# Fitting a minibinder to a GntR-type protein

The binder covers a largely nonpolar surface formed by helices of the target, an HTH gntR-type domain-containing protein from Mycobacterium sp. NAZ190054. Leucine, isoleucine, valine and methionine side chains make up most of this patch.

Target sequence: MMREMIVSGEVGPGQQLKQRDLAARFGVSQTPIREALRRLEAEGLVVNDINRGATVALSRRTAAEDHGQVRASLESLAARLAAQQITAEEVDELRSMNAIMAVMNENHPGYAAANQRFHFKICEYARTPILMSLMRMMWQSILLGPMSTRAHRESWLQHERLIDALAAHDGQLAARIVYEHVLGHPPEGDFF

Starting binder, 64 residues in three helices: MSDIERILEEFKEAKRRGDQVGINRALLKLFIAYIRIIEDGGDDDSDSDEEFERVLREVERDLQ

A model of the two together, with the target as the first chain:
């Protein structure tokens, strides 16, 4: 089945799906192949390109991009909600945590765990148990895999700007800062 | 059947088969469903929020 070829990775993202080759492989005429490709296109697994014909959608690589978008959305929501309720004592705790990370060099074995605790603490201050559960599942699930290290100095500065926005109770700014922190670019259009 | 119940059924079936790809897809759908609930301005339907919490707890238990 053509769906199984795409799901298994036998035919990768961006790879051309020539109807003649598929018809030969499955031992059928091109008519059922054309209809199967139309069904896969409706499901988002295949796209038609005017120069290349039917190709496997980039959704296999977009699984990693979907991770990033979901992470950006969940963490931005946590920051927005935390900004509404955060206390001065909670802001001080975040600054202390970031200060500890600032004295770690980028190869310190505890940096990744400290960074994770910082983001989870913000989610804790959002005071939404459902969101905390989702964050734990996301950070610990196979969907995320090992977390990539960010440039240490750049991350620290972004954390400081985030803390300032939280202290000012500016949920929109806090959410935008987190989004840029996760994805490396600002959100497009209205955000939340 | 609601979209959230469909996600739970997909998760259970994938878990039963040991289909890790299917498990991961169901989890992604669950995350997206939550984001949509929040984007709709919060509690438009309290039955929907209770359903999401029930499904979330069931998925958490099964992932242990």

All structures, and every gain, loss or lack of change, are computational estimates rather than measurements. Each trial makes several substitutions in the binder and is compared with the baseline, the best design so far.

## Helices 2 and 3 across the nonpolar patch

Trial 1. How does N24D+I35V+E60W compare with the starting design?

Result: It ranks lower. In the baseline, Asn24 rests on target Ile142 and Ile35 on target Leu74, while Glu60 hydrogen-bonds to target Ser133. Tryptophan cannot accept that bond as a carboxylate does, and valine has less reach than isoleucine. The variant has no reliable modelled placement, so these explanations are inferences.

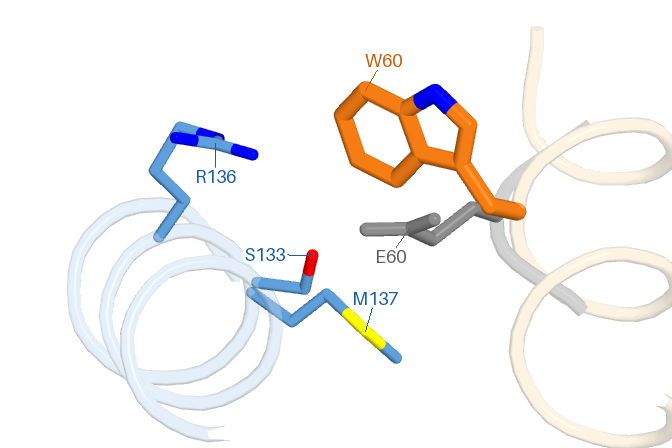
Binder substitution E60W near target Ser133, Arg136 and Met137, with the old side chain gray, the new one orange and target residues blue. In every panel, a dashed line is a polar contact in that particular model; some don't hold up in repeat predictions, and the text doesn't count them.

Trial 2. What does L28F+E53L do?

Result: Predicted affinity is lower. Leu28 lies against target Val70, and Glu53 against target Ile130. Both replacements are hydrophobic, yet no dependable complex emerges. A rigid ring may fit poorly beside Val70.

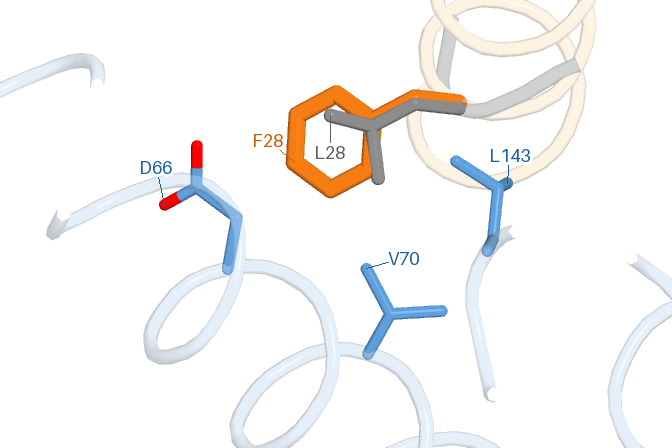
L28F near target Asp66, Val70 and Leu143.

Trial 3. How does N24A+L28T fare?

Result: The pair is predicted to be damaging. It shortens the helix 2 side chains that meet target Ile142 and Val70, and the binder's position becomes uncertain. In this setting, the smaller residues may leave too little contact.

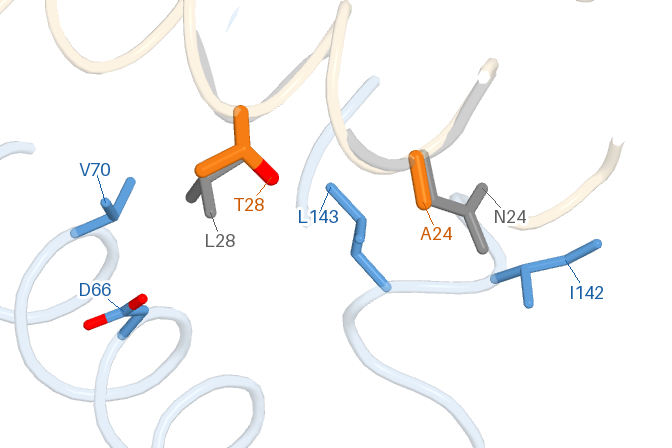
L28T and N24A near target Asp66, Val70, Ile142 and Leu143.

Trial 4. What follows from L28N+I35S+I38F?

Result: This variant ranks lower and has no settled placement. Leu28, Ile35 and Ile38 cover target Val70, Leu74 and Leu77, respectively. Two turn polar and the third grows, probably a poor match for that nonpolar strip. The starting design remains the baseline.

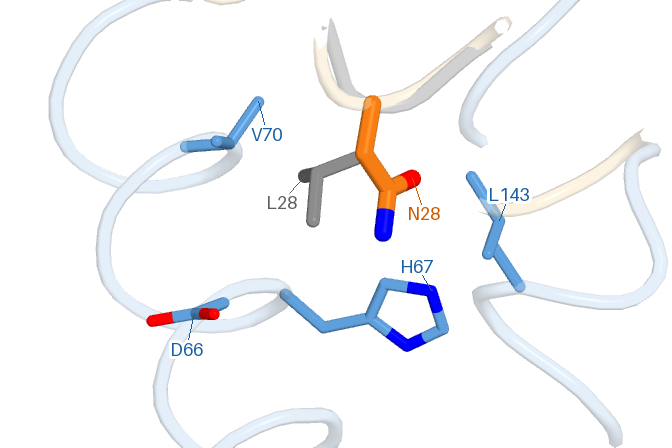
L28N near target Asp66, His67, Val70 and Leu143.

## The two ends of helix 2

Trial 5. What is the effect of V21L+G22L+I32A?

Result: Predicted affinity is higher, and all three substitutions are kept. Positions 21 and 22, previously without steady contact, now graze target Glu43 and Ala42. Ala32 only brushes target Val70, as Ile32 did, while binder Tyr34 gains contact with target Leu77. Leucine favors a helix more than glycine does, which may help, but these light contacts explain little.

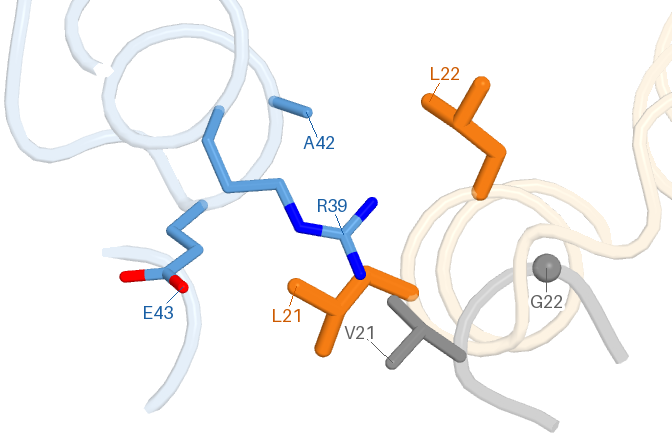
V21L and G22L near target Arg39, Ala42 and Glu43.

Trial 6. Where does I38V+V59I rank?

Result: It ranks higher and becomes the baseline. Position 38 loses a carbon and still meets target Leu77; position 59, in helix 3, gains one and still meets target Met137. With the same partners as before, a finer fit is only a possible explanation.

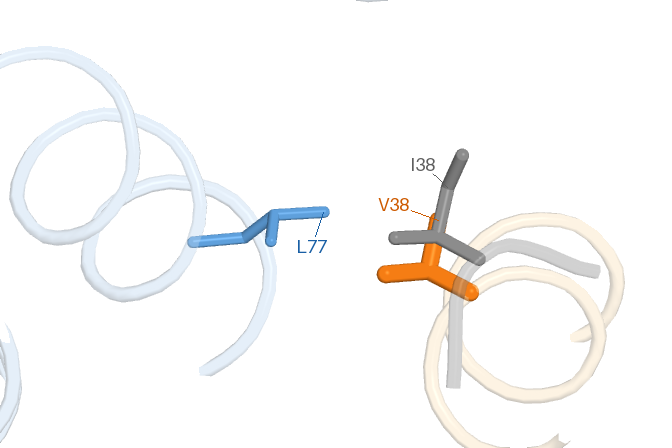
I38V beside target Leu77.

## The center of the interface

Trial 7. How does F31Y+Y34R+E60I fare?

Result: Predicted affinity is much lower, and the binder cannot be placed reliably. Phe31 sits among target Val70, Leu74, Leu134, Met137, Met138 and Ile142, while Tyr34 covers target Leu77, Ile130, Leu131 and Leu134. Adding a hydroxyl and a charge to these oily surroundings is probably costly. Ile60 also cannot hydrogen-bond to target Ser133.

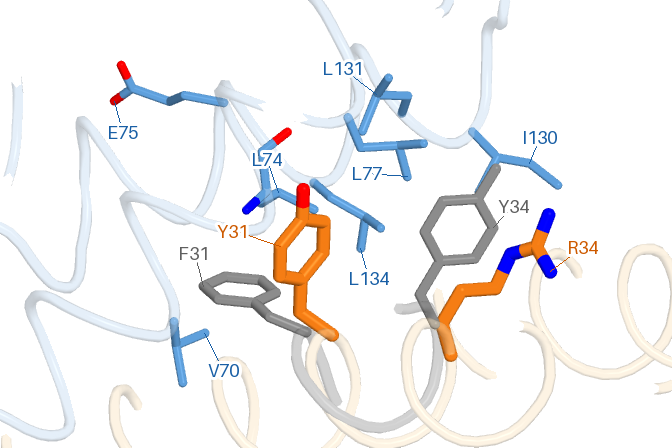
F31Y and Y34R near target Val70, Leu74, Leu77, Ile130 and Leu134.

Trial 8. What does L28D+F31N+E60K do?

Result: The combination is predicted to be severely damaging. Leu28, which touches target His67, Val70 and Ile142, becomes charged, and the central Phe31 becomes polar. Burying such groups without partners is usually unfavorable. The charge beside target Ser133 also reverses, and no trustworthy complex is available to separate these effects.

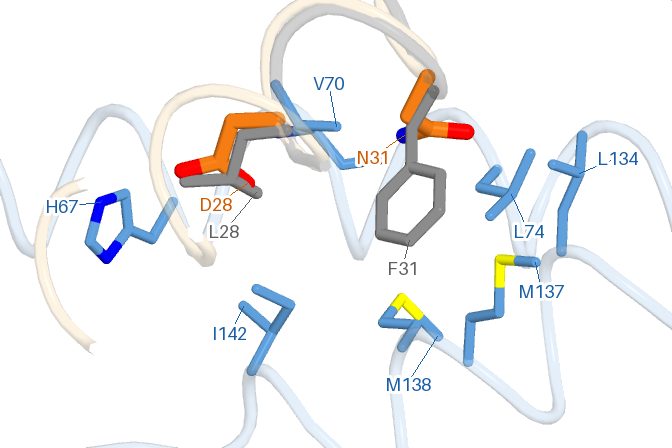
F31N and L28D near target His67, Val70, Leu134 and Met138.

Trial 9. What happens with L28F+F52L+L56F+I59F?

Result: It ranks far lower, with an uncertain binding position. In helix 3, Phe52, Leu56 and Ile59 together cover target Ile130, Leu134 and Met137. All four replacements are nonpolar, so shape is the likelier problem: three new rings may crowd the interface, including the spot beside target Val70.

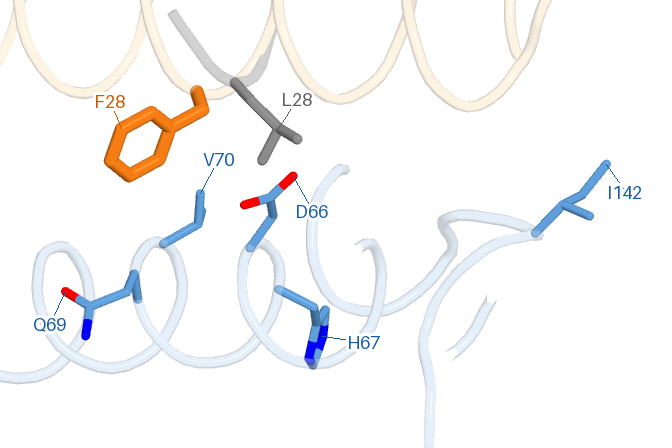
L28F near target Asp66, His67, Val70 and Ile142.

Trial 10. How does E9A+L28T+F31A compare?

Result: Predicted affinity is much higher, making this the new baseline. Ala31 retains only target Met138 from the ring's many partners, Thr28 retains target Val70, and position 9 stays out of contact. The binder shifts: Leu21 reaches target Arg60, Asn24 meets target Ser141, and Ala32 settles on Val70, although Leu56 leaves target Leu134.

Removing the ring may let helix 2 seat better, though no variant tests that alone. L28T also appears in trial 3, so its value may depend on its neighbors.

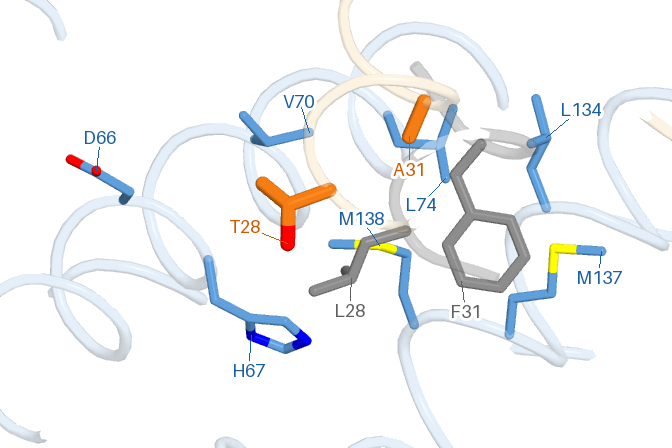
F31A and L28T near target Val70, Leu74, Leu134 and Met138.

## Around target residues 130 to 143

Trial 11. What is the effect of N24E+F52N+L63E?

Result: The variant ranks far lower and lacks a credible placement. Asn24 hydrogen-bonds to target Ser141 in the baseline, and glutamate puts a longer, charged group there. The other substitutions place polar groups where Phe52 covers target Ile130 and Leu134 and where Leu63 covers target Met137, probably weakening helix 3's packing.

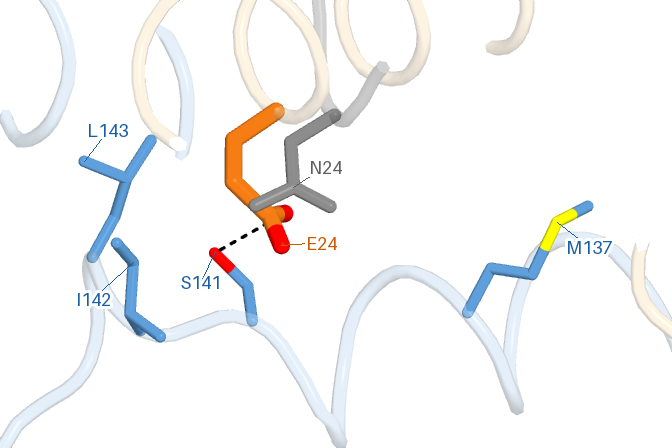
N24E near target Ser141, Ile142 and Leu143.

Trial 12. How does N24I+Y34W+L56T+E60Y fare?

Result: These substitutions are predicted to be very damaging, and no clear binding position emerges. They replace the side chains that hydrogen-bond to target Ser141 and Ser133 and shorten Leu56 over target Ile130 and Met137. Tryptophan may also be too broad for Tyr34's place against target Leu131 and Leu134.

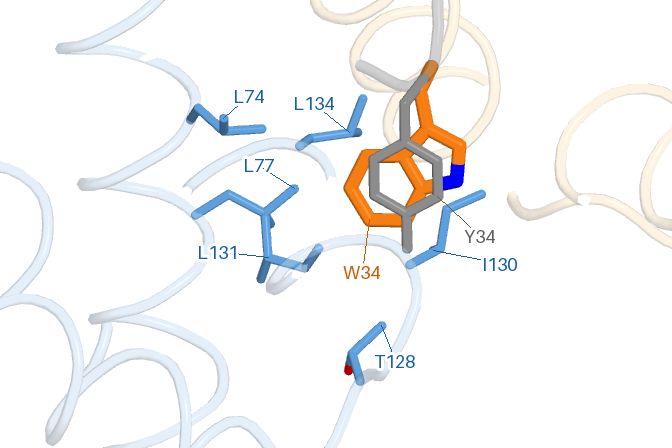
Y34W near target Leu77, Ile130, Leu131 and Leu134.

Trial 13. What follows from L27M+V38L+E60D?

Result: Predicted affinity is far lower, despite the conservative chemistry. Leu27 touches target Met137, and Val38 touches target Leu77. Leucine may overfill the latter site, and aspartate may fall short of target Ser133, but the complex is too uncertain to tell.

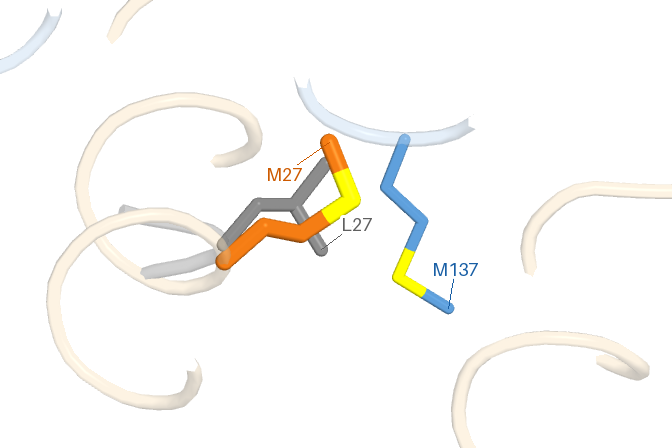
L27M beside target Met137.

## The rim and the neighboring nonpolar contacts

Trial 14. What does N24A+R25S+D44G+E53V do?

Result: The set is predicted to be advantageous and is carried forward. Ala24 gives up the hydrogen bond to target Ser141 but stays against target Leu143. Ser25 loses arginine's salt bridge to target Asp66 and only skims target Leu58 and Leu143. Val53 keeps the contact with target Ile130, and the loop residue Gly44 has no steady partner.

Neither polar link appears essential. Valine may suit Ile130 better than glutamate does, but the contacts do not establish the source of the gain. N24A, like L28T, appears in both lower- and higher-ranked combinations.

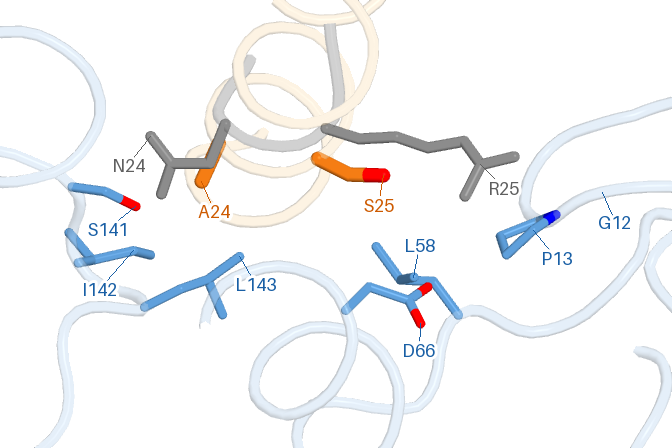
N24A and R25S near target Leu58, Asp66, Ser141 and Leu143.

Trial 15. Where does L22A+Y34K rank?

Result: It ranks far below the baseline, with no dependable placement. Leu22 now rests on target Leu58, which alanine may not reach. Lysine trades Tyr34's ring for a flexible, charged chain among target Leu77, Ile130, Leu131 and Leu134, plausibly the same mismatch as arginine in trial 7.

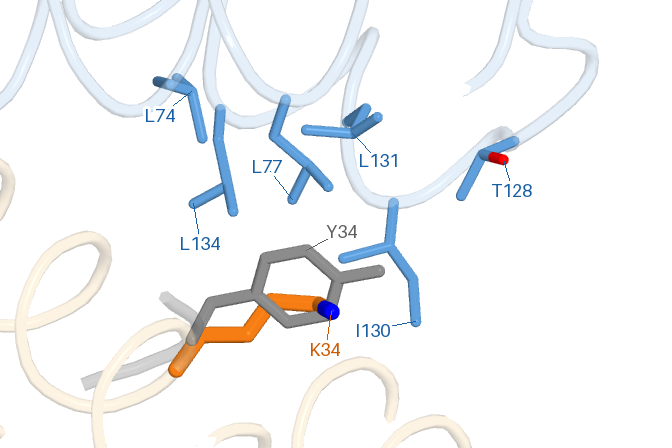
Y34K near target Leu77, Ile130, Leu131 and Leu134.

Trial 16. How does A32M+F52Y+E60R compare?

Result: Predicted affinity is much lower. Met32 still meets target Val70, but Tyr52 only grazes target Ile130 and Leu134, whereas Phe52 sat firmly on Leu134. The binder's Arg60 lies on target Met137 without glutamate's hydrogen bond to target Ser133, and Leu56 also loses Ser133. Together these changes suggest a loosened helix 3.

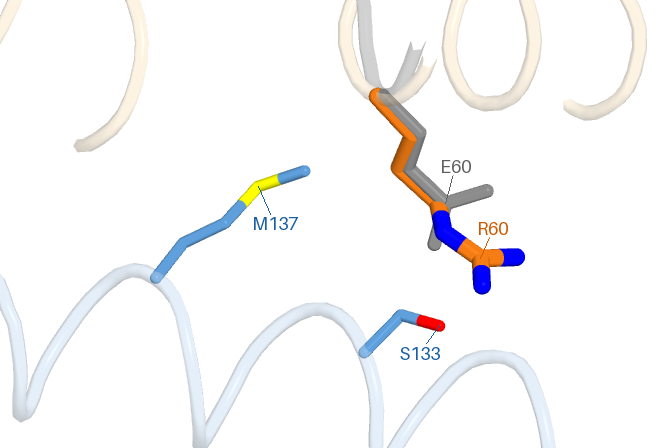
E60R near target Ser133 and Met137.

Trial 17. What happens with L30K+A32R+L63M?

Result: The combination is predicted to be strongly damaging, leaving the binder's position unresolved. Leu30 and Ala32 face target Leu134 and Val70, so long, charged replacements probably fit badly. Exchanging Leu63 for methionine beside target Met137 is chemically milder, but its own effect is unknown.

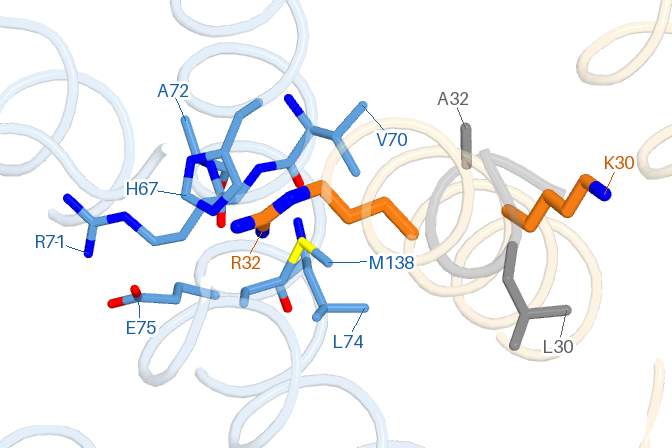
A32R and L30K near target Val70, Arg71, Leu74 and Met138.

Trial 18. What is the effect of E13K+L21A+L22I+L56D?

Result: It ranks far lower. Ala21 loses target Leu58, Arg60 and Leu143 and merely brushes target Ile142. Ile22 leaves Leu58, and position 13 remains out of contact. Asp56 keeps target Ile130 but loses target Ser133 and Met137. Binder Thr28 and Phe52 also lose target His67 and Leu134, respectively.

Binder Glu39 gains a salt bridge to target Arg80, and Ile59 gains Leu134 and Met137, but these apparently cannot offset the lost packing.

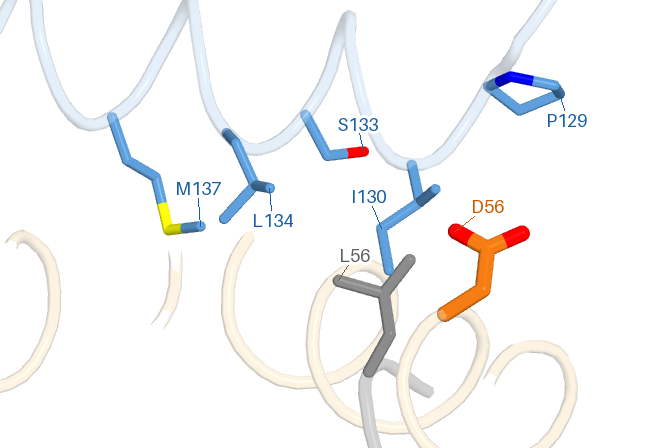
L56D near target Ile130, Ser133, Leu134 and Met137.

## What this target wants from a binder

The best design comes from trial 14 and carries the substitutions of trials 5, 6, 10 and 14. It ranks far higher than the start, and its interface is predicted with confidence.

Final binder: MSDIERILAEFKEAKRRGDQLLIASALTKLAAAYIRIVEDGGDGDSDSDEEFVRVLREIERDLQ

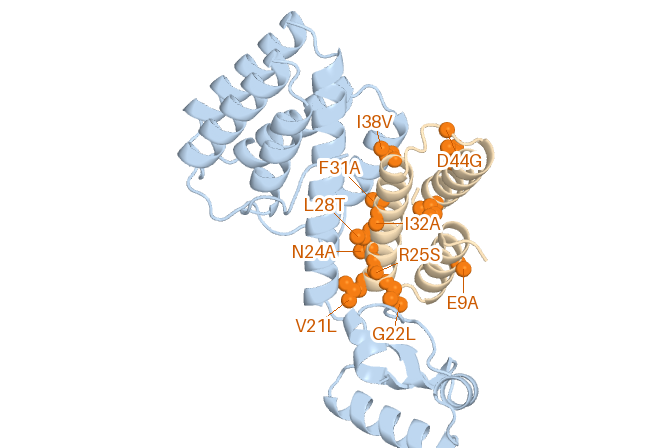
The final complex, with the target pale blue, the binder pale orange and side chains that differ from the start as orange spheres.

Because substitutions always come in groups, these preferences are inferred from combinations. The predictions favor small side chains in the middle of helix 2: Ala24 against target Leu143, Thr28 against His67 and Val70, Ala31 against Met138, and Ala32 against Val70. Larger nonpolar residues flank them. Binder Leu21 and Leu22 cover target Leu58, Leu30 meets Leu134, and Ile35 and Val38 meet Leu74 and Leu77. The ring of binder Tyr34 spans target Leu77, Ile130, Leu131 and Leu134.

On helix 3, the predictions favor nonpolar Phe52, Val53, Leu56 and Leu63 over target Ile130, Leu134 and Met137, plus Glu60 to hydrogen-bond with target Ser133. Every variant replacing Tyr34, Phe52, Leu56, Glu60 or Leu63 ranks lower.

The predictions disfavor new charges against the nonpolar patch and extra bulk at binder positions 28, 32 and 38. More contact from one large side chain, or an extra salt bridge, does not guarantee higher predicted affinity; the fit of both helices together appears to matter more.